User: What chemical problem does this site on the general stress protein from Nitriliruptoria pose for a binder?

Expert: The site is mostly strand surface, where aliphatic and aromatic side chains lie among polar groups. A binder has to cover the greasy parts while leaving hydrogen-bonding groups with a partner or with access to water.

User: Here are the sequences, the binder being a 67-residue minibinder.

Target: MSDDARTLDEVLEGERIAMLVTPDQRARPMAILDHEGVRLWFLTNRGAEWVDELATPTPMTVAISDPQDATFVSLTGTARTSSDRALIGRLWSPSLEAWFDGPDDPDVVALEVEVIEGEYWDGPGTGVGRTLRGLAGALTGEGRRTMGEQGDVTT

Starting binder: SPPLYSYEQLDAMLRGLMANLDKMPVDALRAHLIAYGTLAQDLSPGERAEFERKLRAAWAKVEAKAQ

Folding the sequences together gives this model.
């Protein structure tokens, strides 16, 4: 079992750029503005066509590459938007003023990705893939961990 | 608009990704390559052409692994 594996929060420490890949195999770079537990948050323009399609929770792949430390993360889950102004205000960064008038700009929406599965590879050339700890196992109870077999793989 | 990553950074990311060709599942490799293609769109025309050539070669290796 991957008890030594890192959680999503541990892998994502600090702000990074993520590539959000939709089922149509299009990708968009987005700044990771916050993360907690199994969730990532971004801010985006509600008027973008692809964002409009997120009114219903939508499958999403999140790919993260760091050019400086050879870390690769692949996450799958679902994405949805939120117009919650308190959330948007908490996510707000002054750097966003290049694209928006401020956190009260009606074009700004939060984008929330809830991660269901994920793997990461850190370390040059020796990157054994590790399943992120605390995803499906935390949601379905402790059955997989209590089995304890090396061959057990969590989701 | 200016690119989020320089040619050198994208090249390093691609080399690092392909160093993990044997260890990463094909779907994860594809998602990262798709992402790099999008990021390369903001490079200068010469750098973009050079990177896209490298990206096509990497894609071919990933697809060969899938078979």
């Amino acid at each position: 079992m991957s008890d030594d594996a890192r959680t999503l929060d541990e892998v994502l420490e600090g702000e990074r750029i993520a590539m959000l890949v939709t089922p149509d195999q299009r990708a968009r770079p987005m700044a990771i503005l916050d993360h907690e537990g199994v969730r990532l948050w971004f801010l985006t323009n509600r008027g973008a066509e692809w964002v409009d399609e997120l009114a219903t929770p939508t499958p999403m792949t999140v790919a993260i590459s760091d050019p400086q430390d050879a870390t690769f993360v692949s996450l799958t889950g679902t994405a949805r938007t939120s117009s919650d102004r308190a959330l948007i205000g908490r996510l707000w960064s002054p750097s966003l003023e290049a694209w928006f008038d401020g956190p009260d700009d009606p074009d700004v929406v939060a984008l929330e990705v809830e991660v269901i599965e994920g793997e990461y590879w850190d370390g040059p050339g020796t990157g054994v893939g590790r399943t992120l700890r605390g995803l499906a196992g935390a949601l379905t109870g402790e059955g997989r961990r209590t089995m304890g077999e090396q061959g057990d793989v969590t989701t | 608009s200016p690119p989020l990553y320089s040619y050198e950074q994208l090249d390093a990311m691609l080399r690092g990704l392909m160093a993990n060709l044997d260890k990463m599942p094909v779907d994860a490799l594809r998602a990262h390559l798709i992402a790099y293609g999008t990021l390369a769109q903001d490079l200068s025309p010469g750098e973009r052409a050079e990177f896209e050539r490298k990206l096509r070669a990497a894609w071919a290796k990933v697809e060969a692994k899938a078979q």

How are changes judged?

Expert: Each candidate is compared with the template, the best design so far, and replaces it only if it does better. All structures and effects here are model predictions, untested by experiment.

User: The first candidate changes A to V at position 31 and A to K at position 35, both in the binder's helix 2. What happens?

Expert: The pair is predicted to impair binding severely. In the template, A31 grazes the target's V21, T61 and A63, while A35 rests on its M19. The candidate has no reliable pose, so crowding is plausible but cannot be pinned on either substitution.

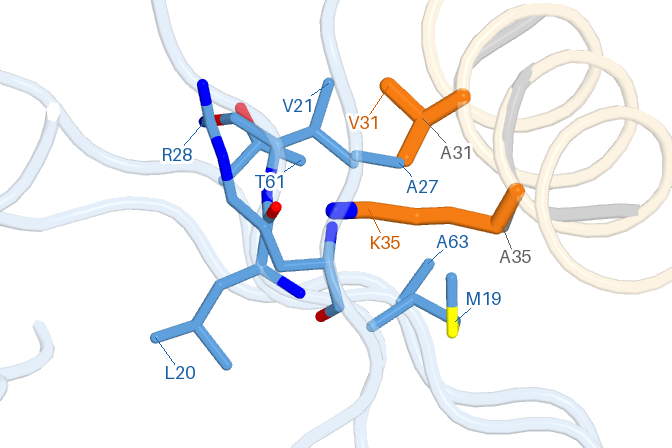
A to V at 31 and A to K at 35, overlaid on the template's pose near target M19, V21 and A63, with old side chains gray, new ones orange and target residues blue. Only one of the repeated predictions is pictured each time, with dashes for its possible hydrogen bonds; the text follows the consensus of the predictions, so the two can differ.

User: What about L to W at position 39, further along that helix?

Expert: This is computed to be strongly unfavorable. The leucine lies against the target's M19 and P29, whereas tryptophan keeps only M19. Binder M13 gains target D66, but T38 loses target A27, suggesting that the broad ring shifts the helix.

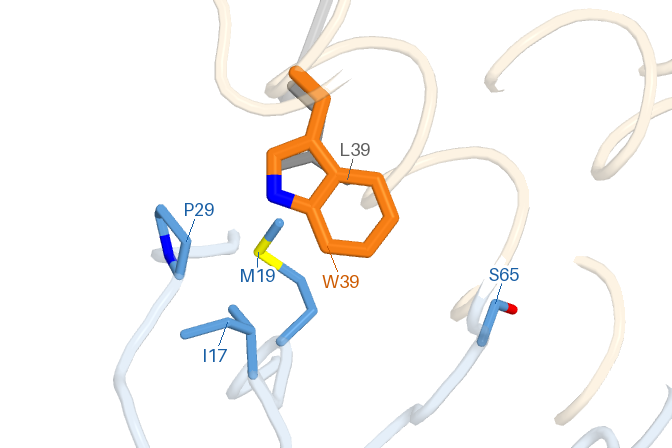
L to W at 39, with target I17, M19 and P29.

User: And L to Y at position 39?

Expert: Tyrosine is also predicted to impair binding greatly. It keeps the target's M19 and P29 and adds I17, yet binder T38 again leaves target A27. Touching more surface apparently does not compensate for a poorly fitting ring.

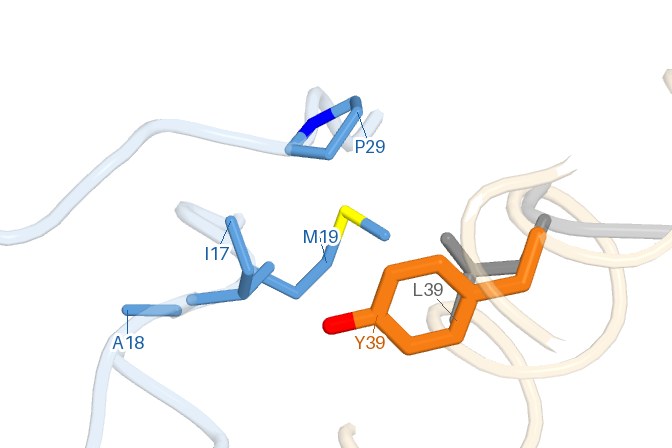
L to Y at 39, with target I17, M19 and P29.

User: How does A to L at position 35 fare with T to S at position 38?

Expert: The computed effect is very unfavorable, with no dependable pose. In the template both residues touch the target's M19, and T38 also meets its A27. Leucine adds bulk while serine removes a methyl group, and either could upset that packing.

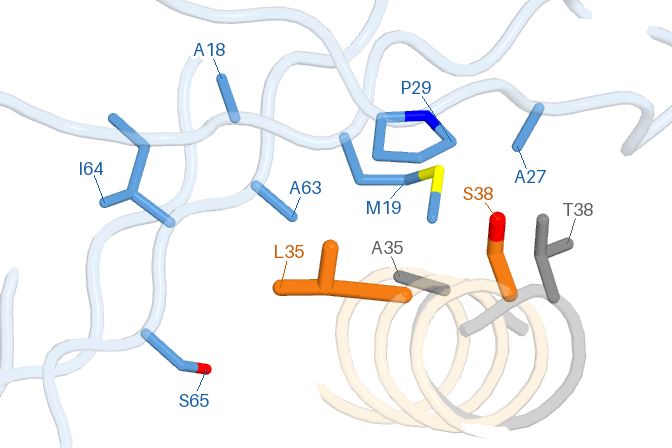
A to L at 35 and T to S at 38, with target M19, A27 and P29.

User: What does A to M at position 31 do?

Expert: It is predicted to impair binding substantially. Methionine packs against the target's V21, T61 and A63, which alanine only brushes, and reaches S74. Binder H32 also gains a hydrogen bond to that serine. These gains do not explain the result, though the longer chain may be cramped.

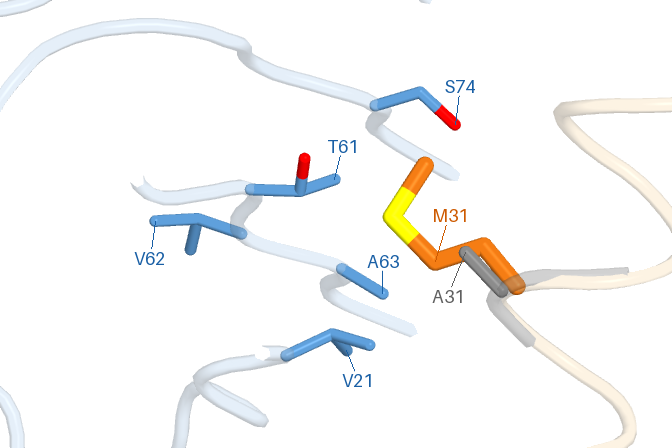
A to M at 31, with target V21, T61, A63 and S74.

User: Next is L to D at position 4, in the opening loop, with L to K at position 17, in helix 1.

Expert: Together they are computed to be highly unfavorable, and no trustworthy pose emerges. Binder L4 normally covers target I17, and binder L17 covers target F72. Putting charges against these nonpolar groups probably costs hydration without repayment, though the substitutions cannot be separated.

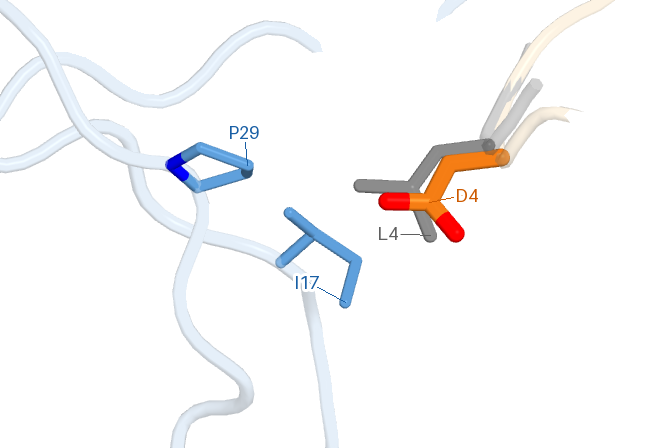
L to D at 4, overlaid on the template's pose beside target I17 and P29.

User: What about Q to E at position 9, in helix 1?

Expert: This is predicted to improve binding, and the candidate becomes the template. Both side chains lie against the target's P67, so the contacts do not explain the gain. Glutamate keeps nearly the same shape while adding a negative charge.

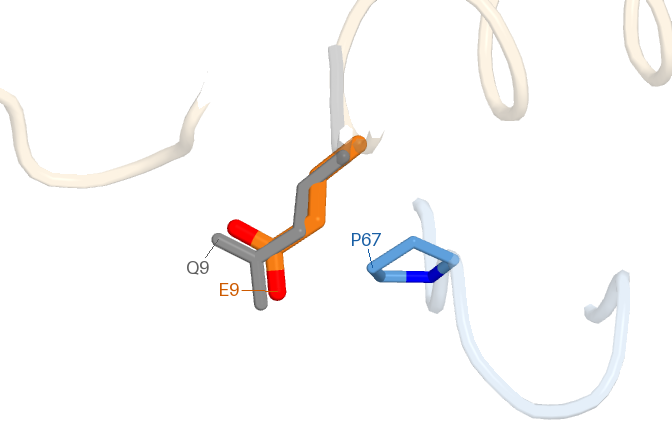
Q to E at 9, with target P67.

User: And E to R at position 9?

Expert: Arginine is computed to be markedly unfavorable. It merely skims the target's S65, D66 and P67. Binder A12 picks up P67, but L4, Y5 and I34 lose target I17, P67 and R26, respectively. Its length or reversed charge may unsettle the neighboring loop.

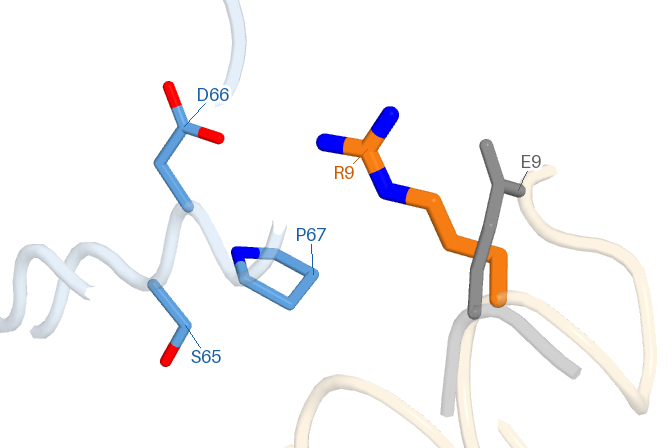
E to R at 9, with target S65, D66 and P67.

User: How does A to M at position 35 turn out?

Expert: The prediction is that it impairs binding badly. Methionine retains the target's M19 and extends to S65, while binder I34 loses target R26. Even a flexible chain may need more room than exists beneath helix 2.

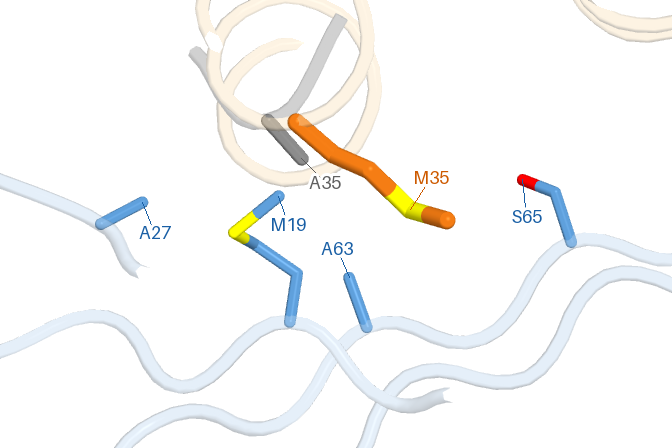
A to M at 35, with target M19, A63 and S65.

User: Suppose Y to A at position 5 accompanies H to D at position 32.

Expert: That combination is computed to be deeply unfavorable and yields no credible pose. Binder Y5 ordinarily touches target P67. H32 packs against the target's A63, I64 and F72 and hydrogen-bonds to S65 and the V73 backbone. Short, charged aspartate probably cannot do both jobs, but losing the tyrosine may matter too.

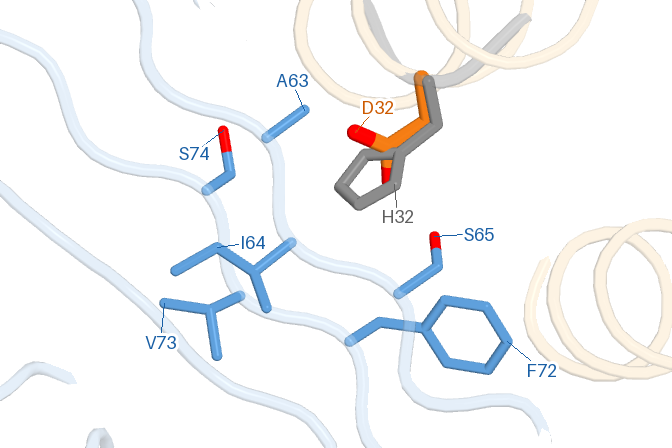
H to D at 32, overlaid on the template's pose among target A63, S65, F72 and V73.

User: What about M to L at position 13 with T to F at position 38?

Expert: A large impairment of binding is predicted. Binder L13 keeps methionine's contacts with target S65 and P67 and adds D66, while F38 touches target M19 and A27 as threonine does. The contacts offer no clear cause, and neither substitution is isolated.

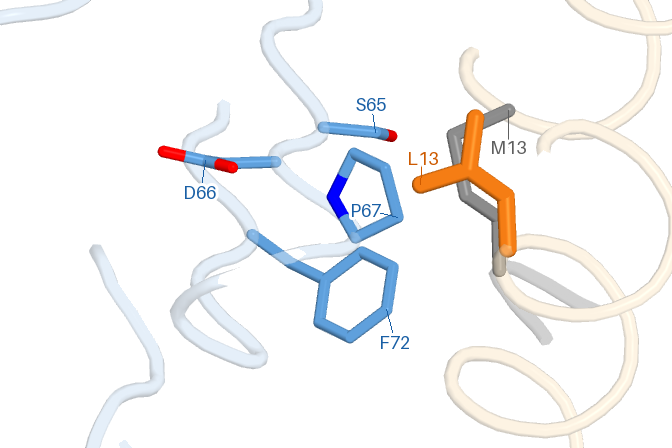
M to L at 13, with target S65, D66, P67 and F72.

User: And K to R at position 23 with L to F at position 39?

Expert: These are computed to be strongly unfavorable. Binder K23 makes a backbone hydrogen bond to target W121; arginine instead lies against target G127 and bonds to its backbone. F39 keeps target M19. The result fits the earlier trouble with rings at 39, although arginine could share responsibility.

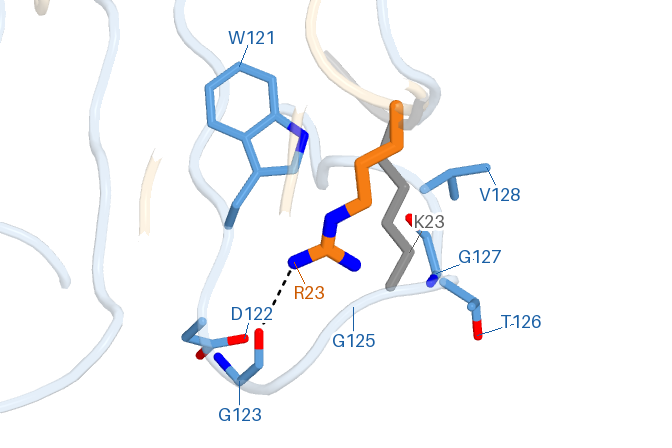
K to R at 23, with target W121, G125 and G127.

User: What follows from E to A at position 9 with Y to I at position 36?

Expert: Binding is predicted to be greatly impaired. Alanine still touches the target's P67, but isoleucine lacks tyrosine's packing and hydrogen bond with target S65. Binder I34 also loses target R26, while A28 gains target W121 and H32 bonds to target S74. The missing hydroxyl and the missing glutamate are both plausible costs.

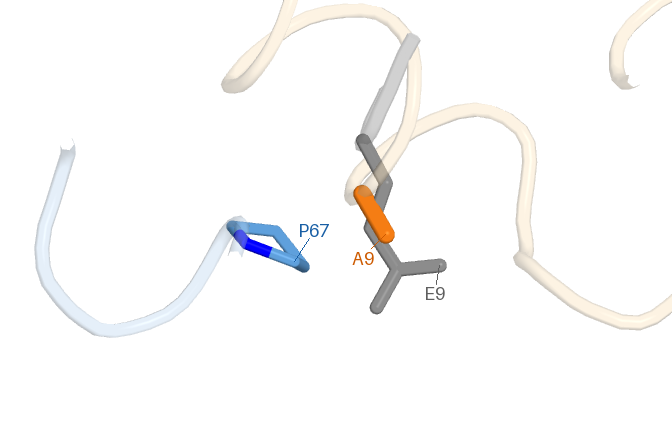
E to A at 9, with target P67.

User: Consider A to G at position 19 and N to F at position 20, both in helix 1.

Expert: This pair is computed to be favorable, and both join E9 in the template. Asparagine scarcely reaches the target's F72 and W121, whereas phenylalanine packs against both and against G127. Binder position 19 has no stable target contact before or after. Covering the aromatic patch is the likely benefit, though no candidate separates the substitutions.

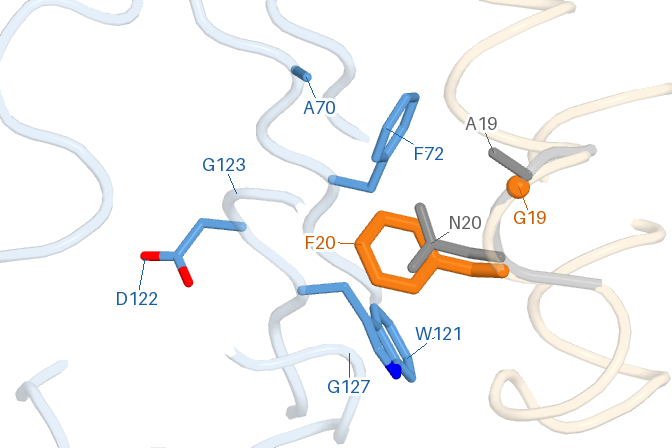
A to G at 19 and N to F at 20, with target F72, W121 and G127.

User: How about L to K at position 4 with L to I at position 39?

Expert: They are predicted to impair binding considerably. Binder L4 now covers target I17 and P29, and lysine lets go of both. I39 keeps target M19 and adds P29. The loop appears to rearrange: P3 takes over leucine's partners and S1 reaches target W99, while Y5 and E9 leave target P67. Binder I34 also loses target V21. Losing the loop's leucine may be the cause, but isoleucine is not cleared.

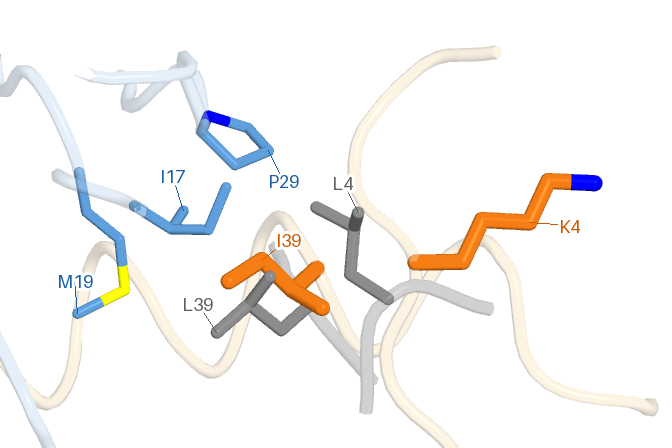
L to K at 4 and L to I at 39, with target I17, M19 and P29.

User: What does A to F at position 35 give?

Expert: A very unfavorable computed result. The ring reaches beyond the target's M19 to I17, A63 and I64, and binder T38 gains target P29. However, L4 loses P29, and I34 loses target V21 and Q25, as though the ring wedges the helix out of place.

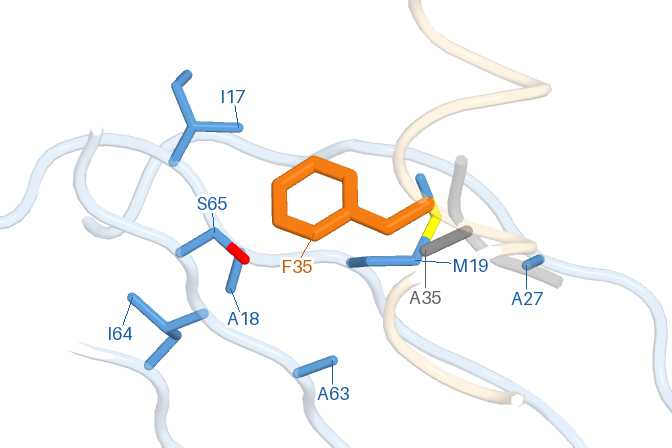
A to F at 35, with target I17, M19, A63 and I64.

User: And A to Q at position 31 with H to M at position 32?

Expert: The pair is predicted to impair binding sharply, leaving the pose uncertain. Glutamine adds bulk beside the target's V21, T61 and A63, and methionine's side chain cannot reproduce histidine's hydrogen bonds to target S65 and V73. Either could be responsible.

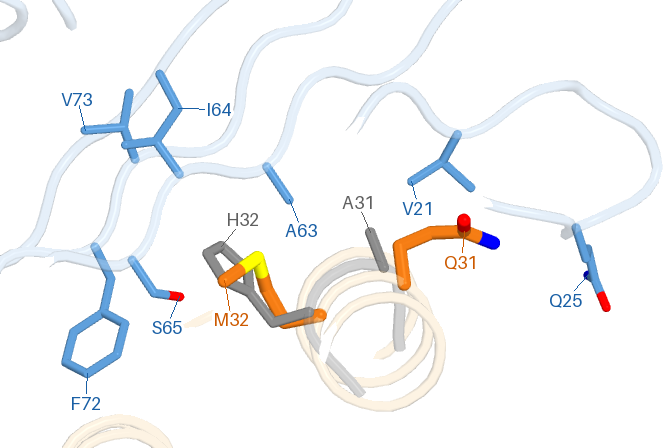
A to Q at 31 and H to M at 32, overlaid on the template's pose near target V21, A63, S65 and V73.

User: What about A to L at position 35 by itself?

Expert: Alone, it is computed to be highly unfavorable. Leucine still touches the target's M19, but the neighbors shift as they do with phenylalanine: T38 gains target P29, L4 loses it, and I34 leaves target V21 and Q25. Every larger residue tried here fares poorly, which points to limited space.

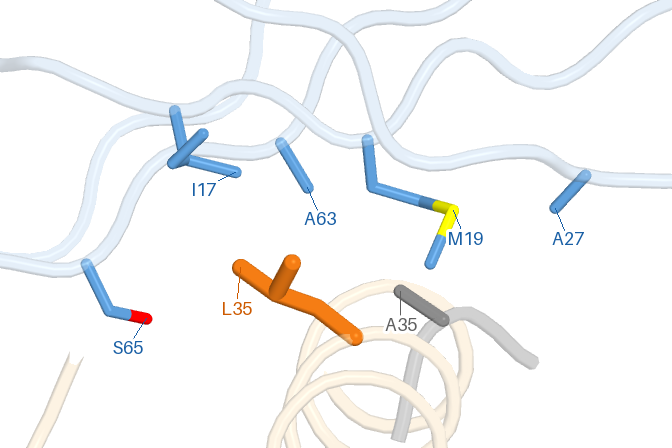
A to L at 35, with target M19, A27 and A63.

User: How does E to D at position 9 fare with I to R at position 34?

Expert: This is predicted to impair binding, though less drastically than the other setbacks. Aspartate keeps the target's P67, and binder Y5 gains target I17. Isoleucine packs against target V21, Q25 and R26, while arginine retains only Q25, adding a hydrogen bond to it. Lost nonpolar packing may outweigh that bond, but the shorter acid could also contribute.

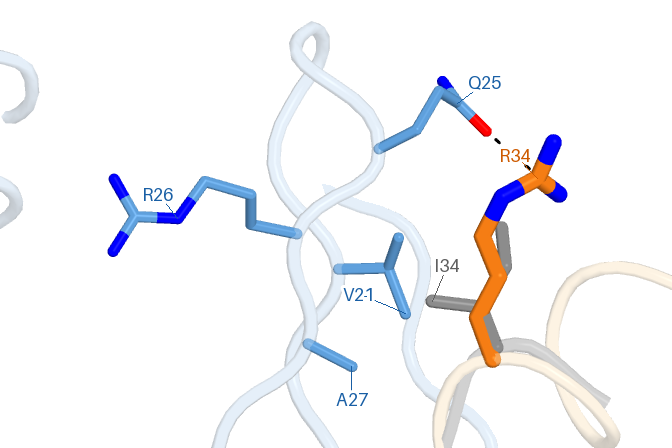
I to R at 34, with target V21, Q25 and R26.

User: Which design comes out best overall?

Expert: The one carrying Q to E at position 9, A to G at position 19 and N to F at position 20. It is predicted to bind far better than the start, with a confidently modelled interface.

Final binder: SPPLYSYEELDAMLRGLMGFLDKMPVDALRAHLIAYGTLAQDLSPGERAEFERKLRAAWAKVEAKAQ

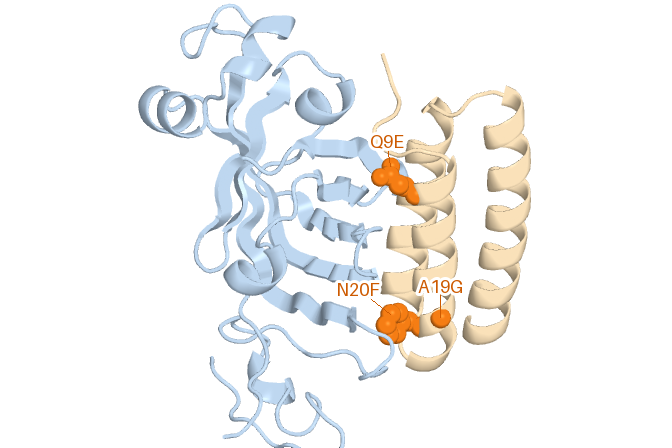
The whole final complex, with the target pale blue, the binder pale orange and side chains that differ from the start as orange spheres.

User: So what does this target want from a binder?

Expert: The predictions favor a closely fitting helix 2, with small residues at binder positions 31 and 35 and leucine rather than a ring at 39. I34 and T38 cover the target's surface from M19 to A27, with T38 also bonding to the A27 backbone. H32 and Y36 combine ring packing with hydrogen bonds to target S65, and H32 also bonds to the V73 backbone.

Elsewhere, they favor nonpolar cover for the target's F72 and W121, supplied by binder L17, F20, M24 and P25, and for its I17 and P29, supplied by L4. Binder Y5, E9 and M13 surround target P67, with glutamate preferred at 9.

The models argue against extra bulk beneath helix 2, even when it adds contacts, and against arginine at 9. With less certainty, since the evidence comes from paired substitutions, they also disfavor charges at 4, 17 and 34 and removing the hydrogen-bonding rings at 32 and 36.